The starting design is a nanobody set against a bacterial LpdD-like chaperone-like domain-containing protein.

Target sequence: MVEYELTKGKGRVRIHATVNSMGSDLVVRIYNRNAHIGAVAIGDYDCEQERASVSVITRLGHKDDALAGEAAYLLSKSIKRAVCVIAGVHLDNITSEEIDKILANTRSAISEIVDVCNQQKHVN

Starting nanobody: QVQLVESGGGLVQPGGSLRLSCAASGFNFRLSIMNWVRQPPGKGLEWVSGIFTSGETATYADSVEGRFTIIRDNDKKMVYLQMTSLKTEDTAVYYCAKDGGGGSYEVGSPRGLDSEGQGTQVTVSS

Predicted complex (target, then binder):
């Protein structure tokens, strides 16, 4: 079980992620500067169906729900565990290009989290 | 105001193919999870497929997996559903829908989806 942090991108489009274990499950924060909670998502993995189900709670006026939902889906499906994602990404006056970069940085963070989890499973 | 305009439906024989299109406006398309849902004759809405924001992650109902492909184009604000190996049970009105908009929801739940368009009819019959 490892607690760790990572960062992707620079400037306005920089994304931070923190990863904590809860048993075999993960709690992941995805945020940028000036962060506060925007959305929470749970990815719940069904081993028999080999499928992740995702539930999202978004705060009034926030647009983090799709980002939180995608992270919860990808993480839960990839590590085959429950994953709670807490997202707080502030997007005021952001351009389409910056949105694309934030989404790419978030997916890069997810990919690294999956890689770290897979290395831990193969500790031999 | 959210606007979703579906097109591309038609009459096709079993085993055939169609591509549905959805033009979206009035919301932040890049930050929305997009879906296709369908309503078979005399039945309620049934979720078909969903696609996450980047277009790199897609989900499918068991009944269509392997036969349908969902695609999005964020620059053009378009969602597509490429349907192949069509069956008579695929006959339905197909709607494009987005997830979210505040509160709580399950991803891909017909109850939580904003279906604003008139849909496009797909009829599969011999």
């Amino acid at each position: 079980m490892v607690e760790y942090e990572l960062t992707k991108g620079k400037g306005r489009v920089r994304i931070h992620a923190t990863v904590n274990s809860m048993g075999s499950d993960l709690v992941v924060r995805i945020y940028n500067r000036n962060a506060h909670i925007g959305a929470v998502a749970i990815g719940d993995y069904d081993c028999e169906q080999e499928r992740a189900s995702v539930s999202v709670i978004t705060r009034l006026g926030h647009k983090d729900d799709a980002l939180a939902g995608e992270a919860a889906y990808l993480l839960s499906k990839s590590i085959k565990r429950a994953v709670c994602v807490i997202a707080g990404v502030h997007l005021d006056n952001i351009t389409s290009e910056e949105i694309d970069k934030i989404l790419a940085n978030t997916r890069s963070a997810i990919s690294e989290i999956v890689d770290v989890c897979n290395q831990q499973k193969h500790v031999n | 105001q959210v606007q979703l305009v579906e097109s591309g439906g038609g009459l096709v024989q079993p085993g055939g193919s169609l591509r549905l299109s959805c033009a979206a406006s009035g919301f932040n398309f890049r930050l929305s999870i997009m879906n296709w849902v369908r309503q078979p004759p005399g039945k309620g809405l049934e979720w078909v497929s969903g696609i996450f924001t980047s277009g790199e992650t897609a989900t499918y109902a068991d009944s269509v997996e392997g036969r349908f492909t969902i695609i999005r184009d964020n620059d053009k604000k378009m969602v597509y559903l490429q349907m192949t190996s069509l069956k008579t049970e695929d006959t339905a009105v197909y709607y494009c829908a987005k997830d979210g908009g505040g509160g709580s929801y399950e991803v891909g739940s017909p109850r939580g989806l904003d279906s604003e368009g008139q849909g496009t009819q797909v009829t599969v019959s011999s």

Residues are numbered sequentially along each chain, not by an antibody scheme. Every structure and effect on binding here is computed rather than measured.

The nanobody holds the target in two main places. Its long CDR3 loop lies along a target strand, where binder G103, Y105 and V107 form backbone hydrogen bonds with target T58, V56 and V54. Its other loops cover the target's helices: binder F52 rests against G69, E70 and Y73, binder I33 against A66, and binder L31 against I99. Salt bridges join binder R30, E56 and D62 to target D100, R107 and R51, respectively.

What happens when A58L puts a larger hydrophobic side chain at the end of CDR2? The modelled interaction gets stronger, and the edit is carried forward. Leucine, like alanine, only grazes target Y73, but neighbouring binder T57 gains a contact with target E70. The benefit may therefore be indirect, arising from how the loop sits.

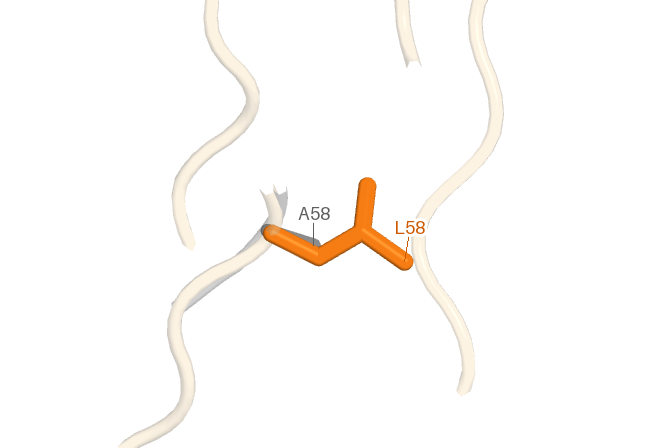
A58L has no target residue near enough to draw; in close-ups the old side chain is gray, the new one orange and target residues blue. Only one of the repeated predictions is pictured each time, with dashes for its possible hydrogen bonds; the text follows the consensus of the predictions, so the two can differ.

How does the design respond to S104G, which removes a small side chain from CDR3? It becomes a far poorer predicted binder than the best design so far. Serine rests against target I57, whereas glycine only brushes V56 and I57, and binder E56 and T57 lose contacts with target R107. Glycine's flexibility may also loosen the stretch that pairs with the target strand.

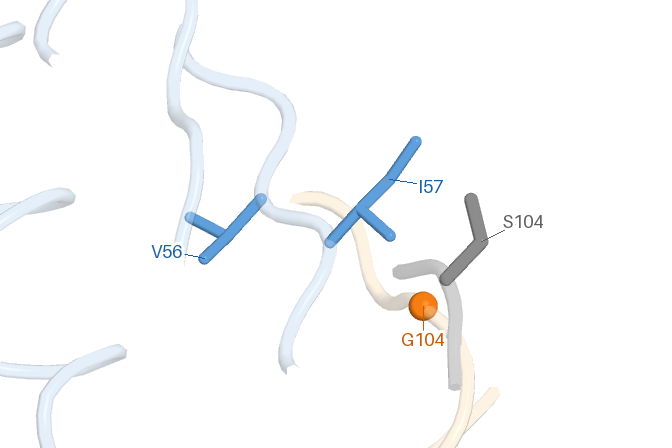
S104G, shown with target V56 and I57.

And if S54R places a long, positive side chain in CDR2? This is predicted to weaken binding greatly. Serine lies at the fringe of target E70 and R107, while arginine reaches target L103 and A104, and binder E56 no longer lies against R107. Bulk and positive charge beside the target's own arginine plausibly cost more than the new contacts return.

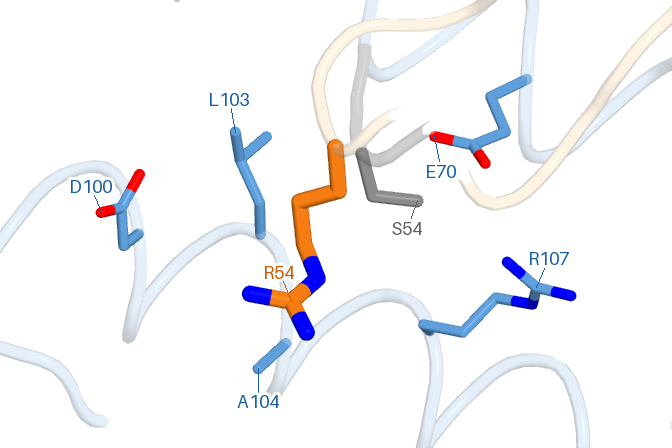
S54R among target E70, D100, L103, A104 and R107.

What comes of F52L, an exchange of one hydrophobic residue for another? The modelled interaction gets much weaker. Phenylalanine spreads over target G69, E70 and Y73, but with leucine the nanobody cannot be placed reliably. A glycine in a helix leaves a shallow, open patch, which probably suits a flat ring.

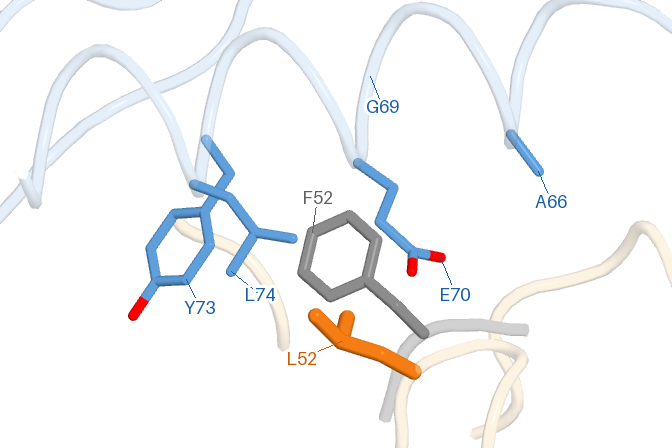
F52L beside target A66, G69, E70, Y73 and L74.

Back in CDR3, what does the much larger side chain of S104W do? It is predicted to diminish binding, though less severely than glycine did. Tryptophan leans on target I57 just as serine does, so the contacts do not explain the loss.

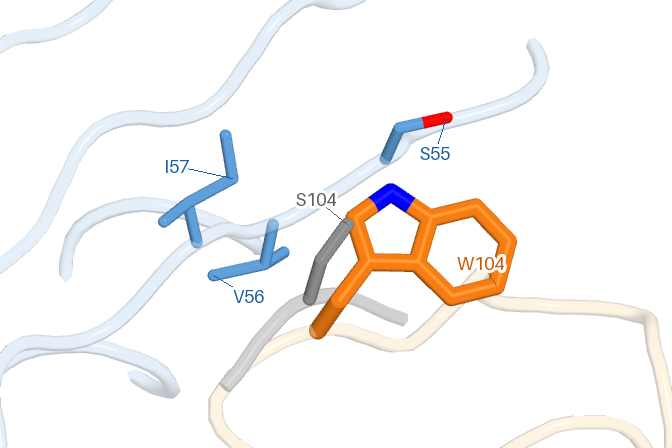
S104W with target S55, V56 and I57.

Suppose T53A strips a hydroxyl and a methyl group from CDR2: what follows? The edit is predicted to boost binding. Alanine keeps the contact with target L103 and gives up threonine's hydrogen bond to target E70, but binder S54 now bonds to E70 through both backbone and side chain. That exchange appears to outweigh the loss of the salt bridge between binder E56 and target R107. The best design so far now carries A58L/T53A.

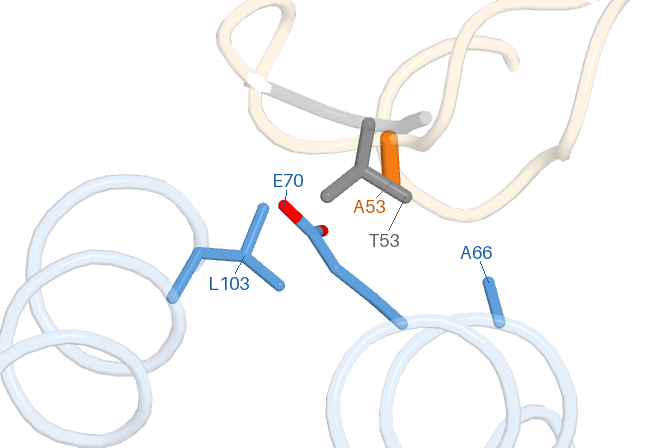
T53A near target A66, E70 and L103.

What does Y105S do, in the middle of the stretch that pairs with the target strand? It makes a much poorer predicted binder. The backbone bond to target V56 survives, but tyrosine's packing against V56 and D65 goes, as does its hydrogen bond to D65. Binder S54, Y60 and S104 lose contacts too, suggesting that the ring helps seat the wider interface.

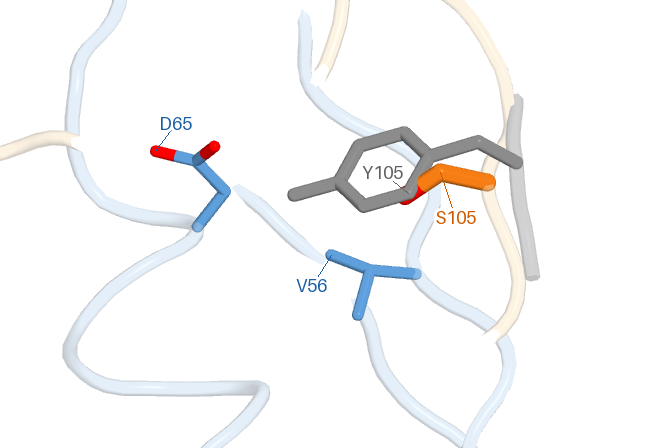
Y105S opposite target V56 and D65.

How about I33V, which shortens a CDR1 side chain by one carbon? The modelled interaction weakens. Valine still meets target A66, yet binder Y105 loses its hold on target D65, and binder S54 its backbone bond to target E70. Binder D99 also ends up near D65, negative beside negative. Isoleucine's extra carbon may support the arrangement of the neighbouring loops.

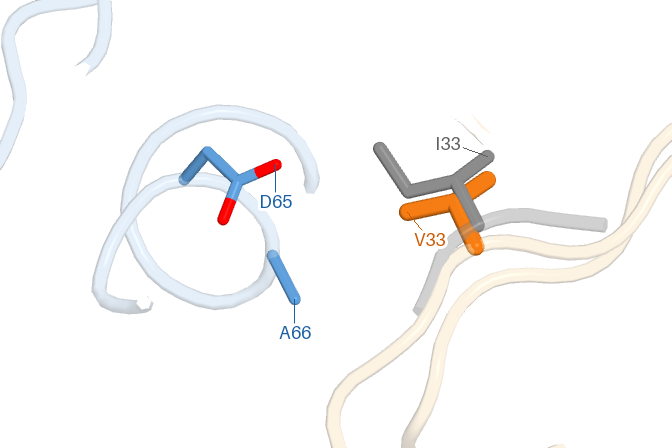
I33V with target D65 and A66.

How does F52L fare now that alanine sits next door? Once more it is predicted to weaken binding sharply. No dependable arrangement emerges to replace the ring's fit over target G69, E70 and Y73, so the preference for phenylalanine holds with either neighbour.

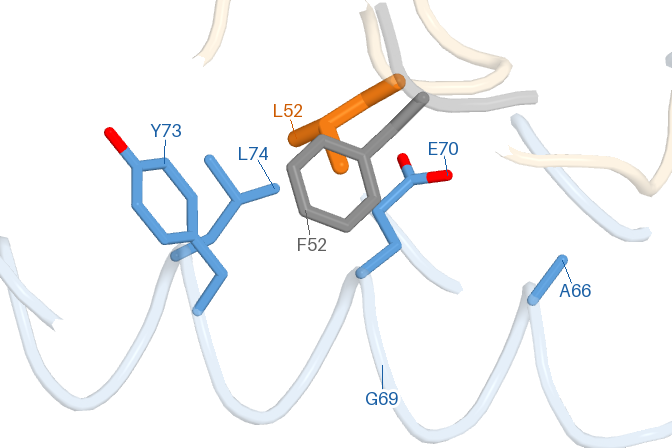
F52L, drawn with target A66, G69, E70, Y73 and L74.

What about F52I, whose side chain branches closer to the backbone? This too is a far poorer predicted binder, and its position on the target is again uncertain. Since neither leucine nor isoleucine stands in for phenylalanine, the patch around target G69 seems to need the ring's size and shape as well as its hydrophobicity.

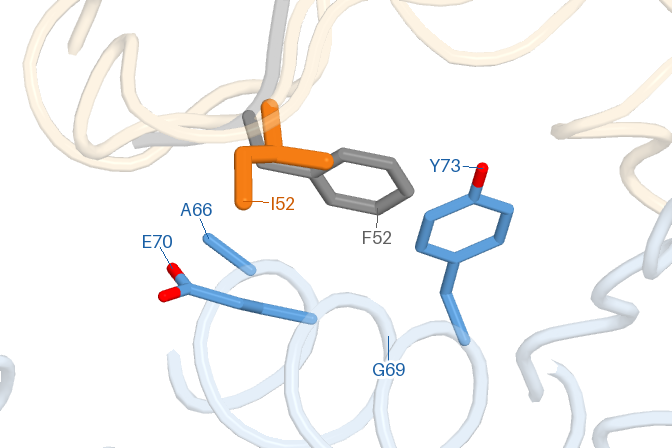
F52I beside target A66, G69, E70 and Y73.

What happens when A53Y adds a second aromatic ring beside binder F52? The edit is predicted to diminish binding greatly. Alanine tucks against target L103, whereas the tyrosine variant yields no trustworthy placement. With alanine ahead of threonine and tyrosine far behind, limited room is the likely reason.

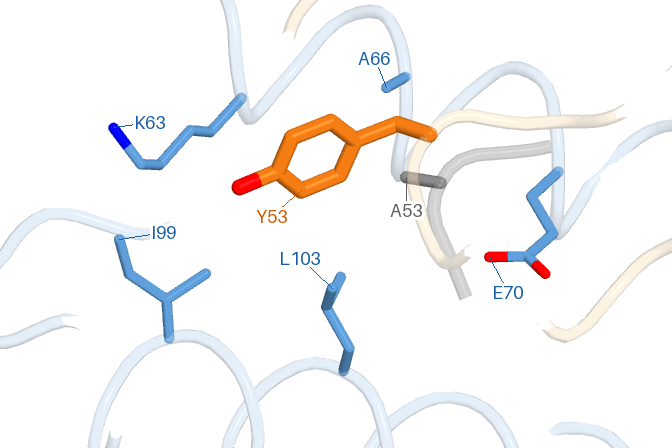
A53Y among target K63, A66, E70, I99 and L103.

Where does Y105H, which offers a smaller and more polar ring, leave the design? The modelled interaction becomes far weaker. Like serine, histidine keeps only the backbone bond to target V56, without tyrosine's packing or its hydrogen bond to target D65. Binder S104 also slips from target I57, and binder S54 loses its backbone bond to target E70. Tyrosine's reach and hydroxyl may both matter, though these edits do not separate them.

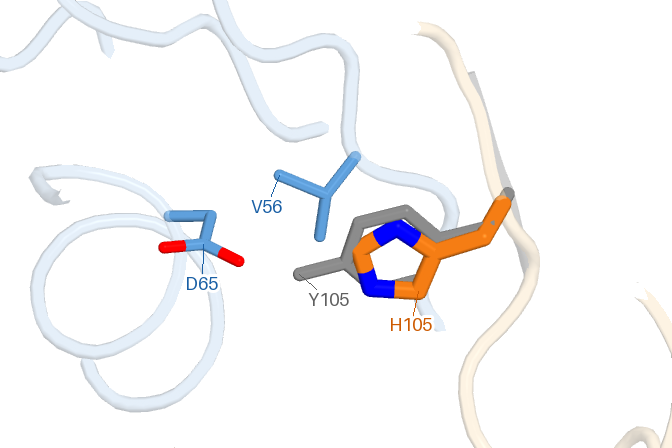
Y105H with target V56 and D65.

What is the effect of E106G, which removes an acidic side chain from CDR3? It is predicted to weaken binding substantially. Glutamate only skims target S53, V54 and S55, and glycine still skims the last two, so direct contacts explain little. Elsewhere, binder S54 loses its backbone bond to target E70, and binder D99 nears target D65. As at binder position 104, glycine may make the paired stretch too flexible.

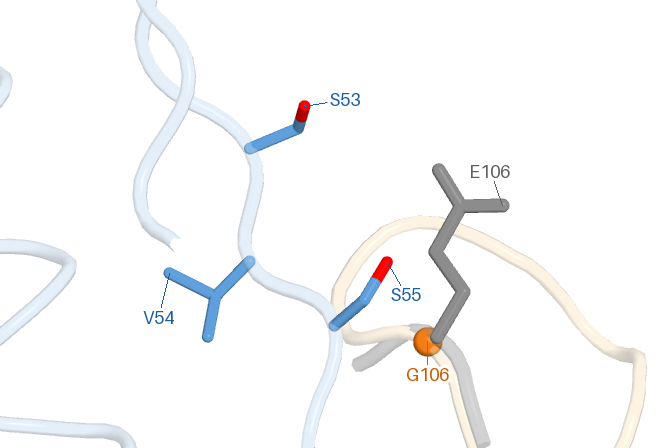
E106G alongside target S53, V54 and S55.

And N28R, which brings a positive charge to CDR1? The result is a poorer predicted binder. Asparagine makes glancing contact with target K63 and I99, while arginine merely grazes target I94 and finds no salt bridge. The backbone bond from binder S54 to target E70 again disappears and binder D99 approaches target D65, although the contacts do not show how the edit causes this.

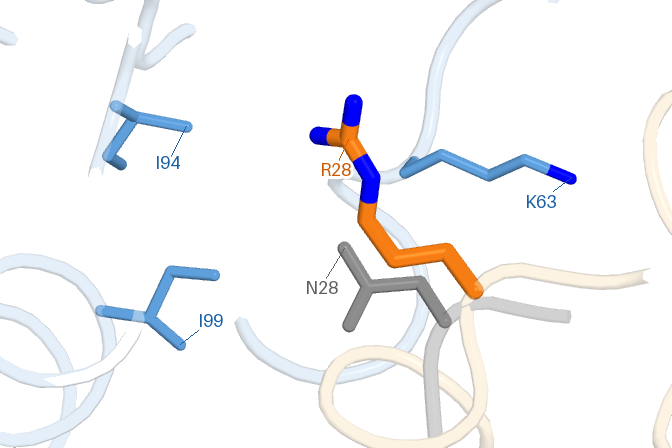
N28R near target K63, I94 and I99.

What follows from L31I, which simply moves a methyl branch? The modelled interaction gets much weaker. Isoleucine keeps the contact with target I99 and even adds one with K63, but the same changes at binder S54 and D99 recur. Those also accompany milder losses, so they do not account for the size of this one. Branching next to the backbone may suit this loop poorly.

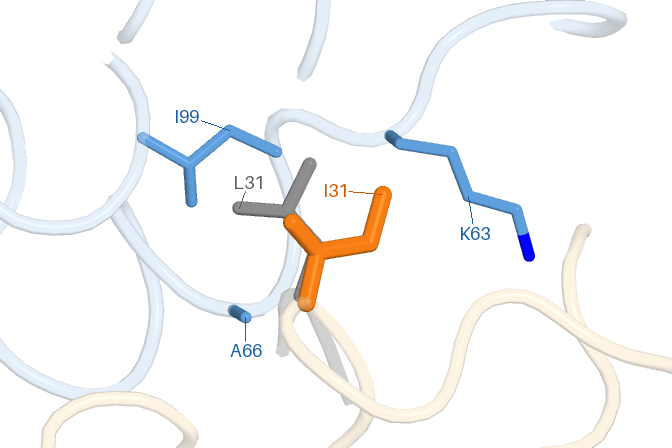
L31I with target K63, A66 and I99.

How does S54W, large but uncharged, fare in CDR2? It is predicted to diminish binding markedly. Tryptophan lies against target L103 and R107, and binder E56 regains its salt bridge, but serine's hydrogen bonds to target E70 and R107 are gone, along with the backbone bond from binder Y60 to target R51. Taken with the arginine trial, this points to a site suited to a small polar residue.

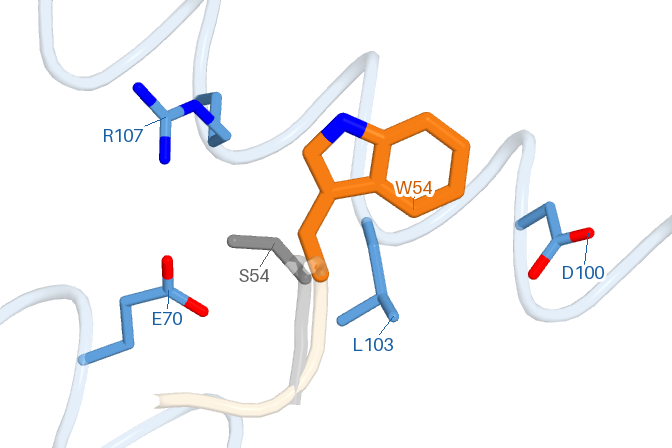
S54W among target E70, D100, L103 and R107.

The best design overall carries A58L/T53A. It is a far better predicted binder than the start, though its interface is modelled with only moderate confidence.

Final nanobody: QVQLVESGGGLVQPGGSLRLSCAASGFNFRLSIMNWVRQPPGKGLEWVSGIFASGETLTYADSVEGRFTIIRDNDKKMVYLQMTSLKTEDTAVYYCAKDGGGGSYEVGSPRGLDSEGQGTQVTVSS

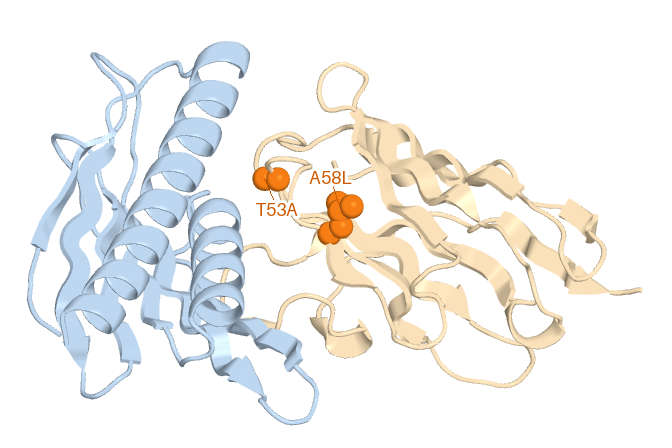
The whole final complex, with the target pale blue, the binder pale orange and the side chains changed by A58L/T53A as orange spheres.

What, then, does this target want from a binder? The predictions favor two aromatic anchors: binder F52 over target G69, E70 and Y73, and binder Y105 against target V56 and D65. Beside the first, they favor small residues, with alanine at 53 meeting target L103 and serine at 54 hydrogen bonding to target E70 and R107. Around the second, they favor a CDR3 that pairs backbone to backbone with the target strand and keeps S104 and E106. Hydrophobic shape matters as well, with leucine preferred at binder positions 31 and 58 and isoleucine at 33.

On the binder, the predictions argue against bulk at 53, 54 or 104, glycine at 104 or 106, arginine at 28, and smaller substitutes for either anchor. They also suggest judging an edit by the whole interface, since a side chain can gain a contact of its own while its neighbours lose theirs.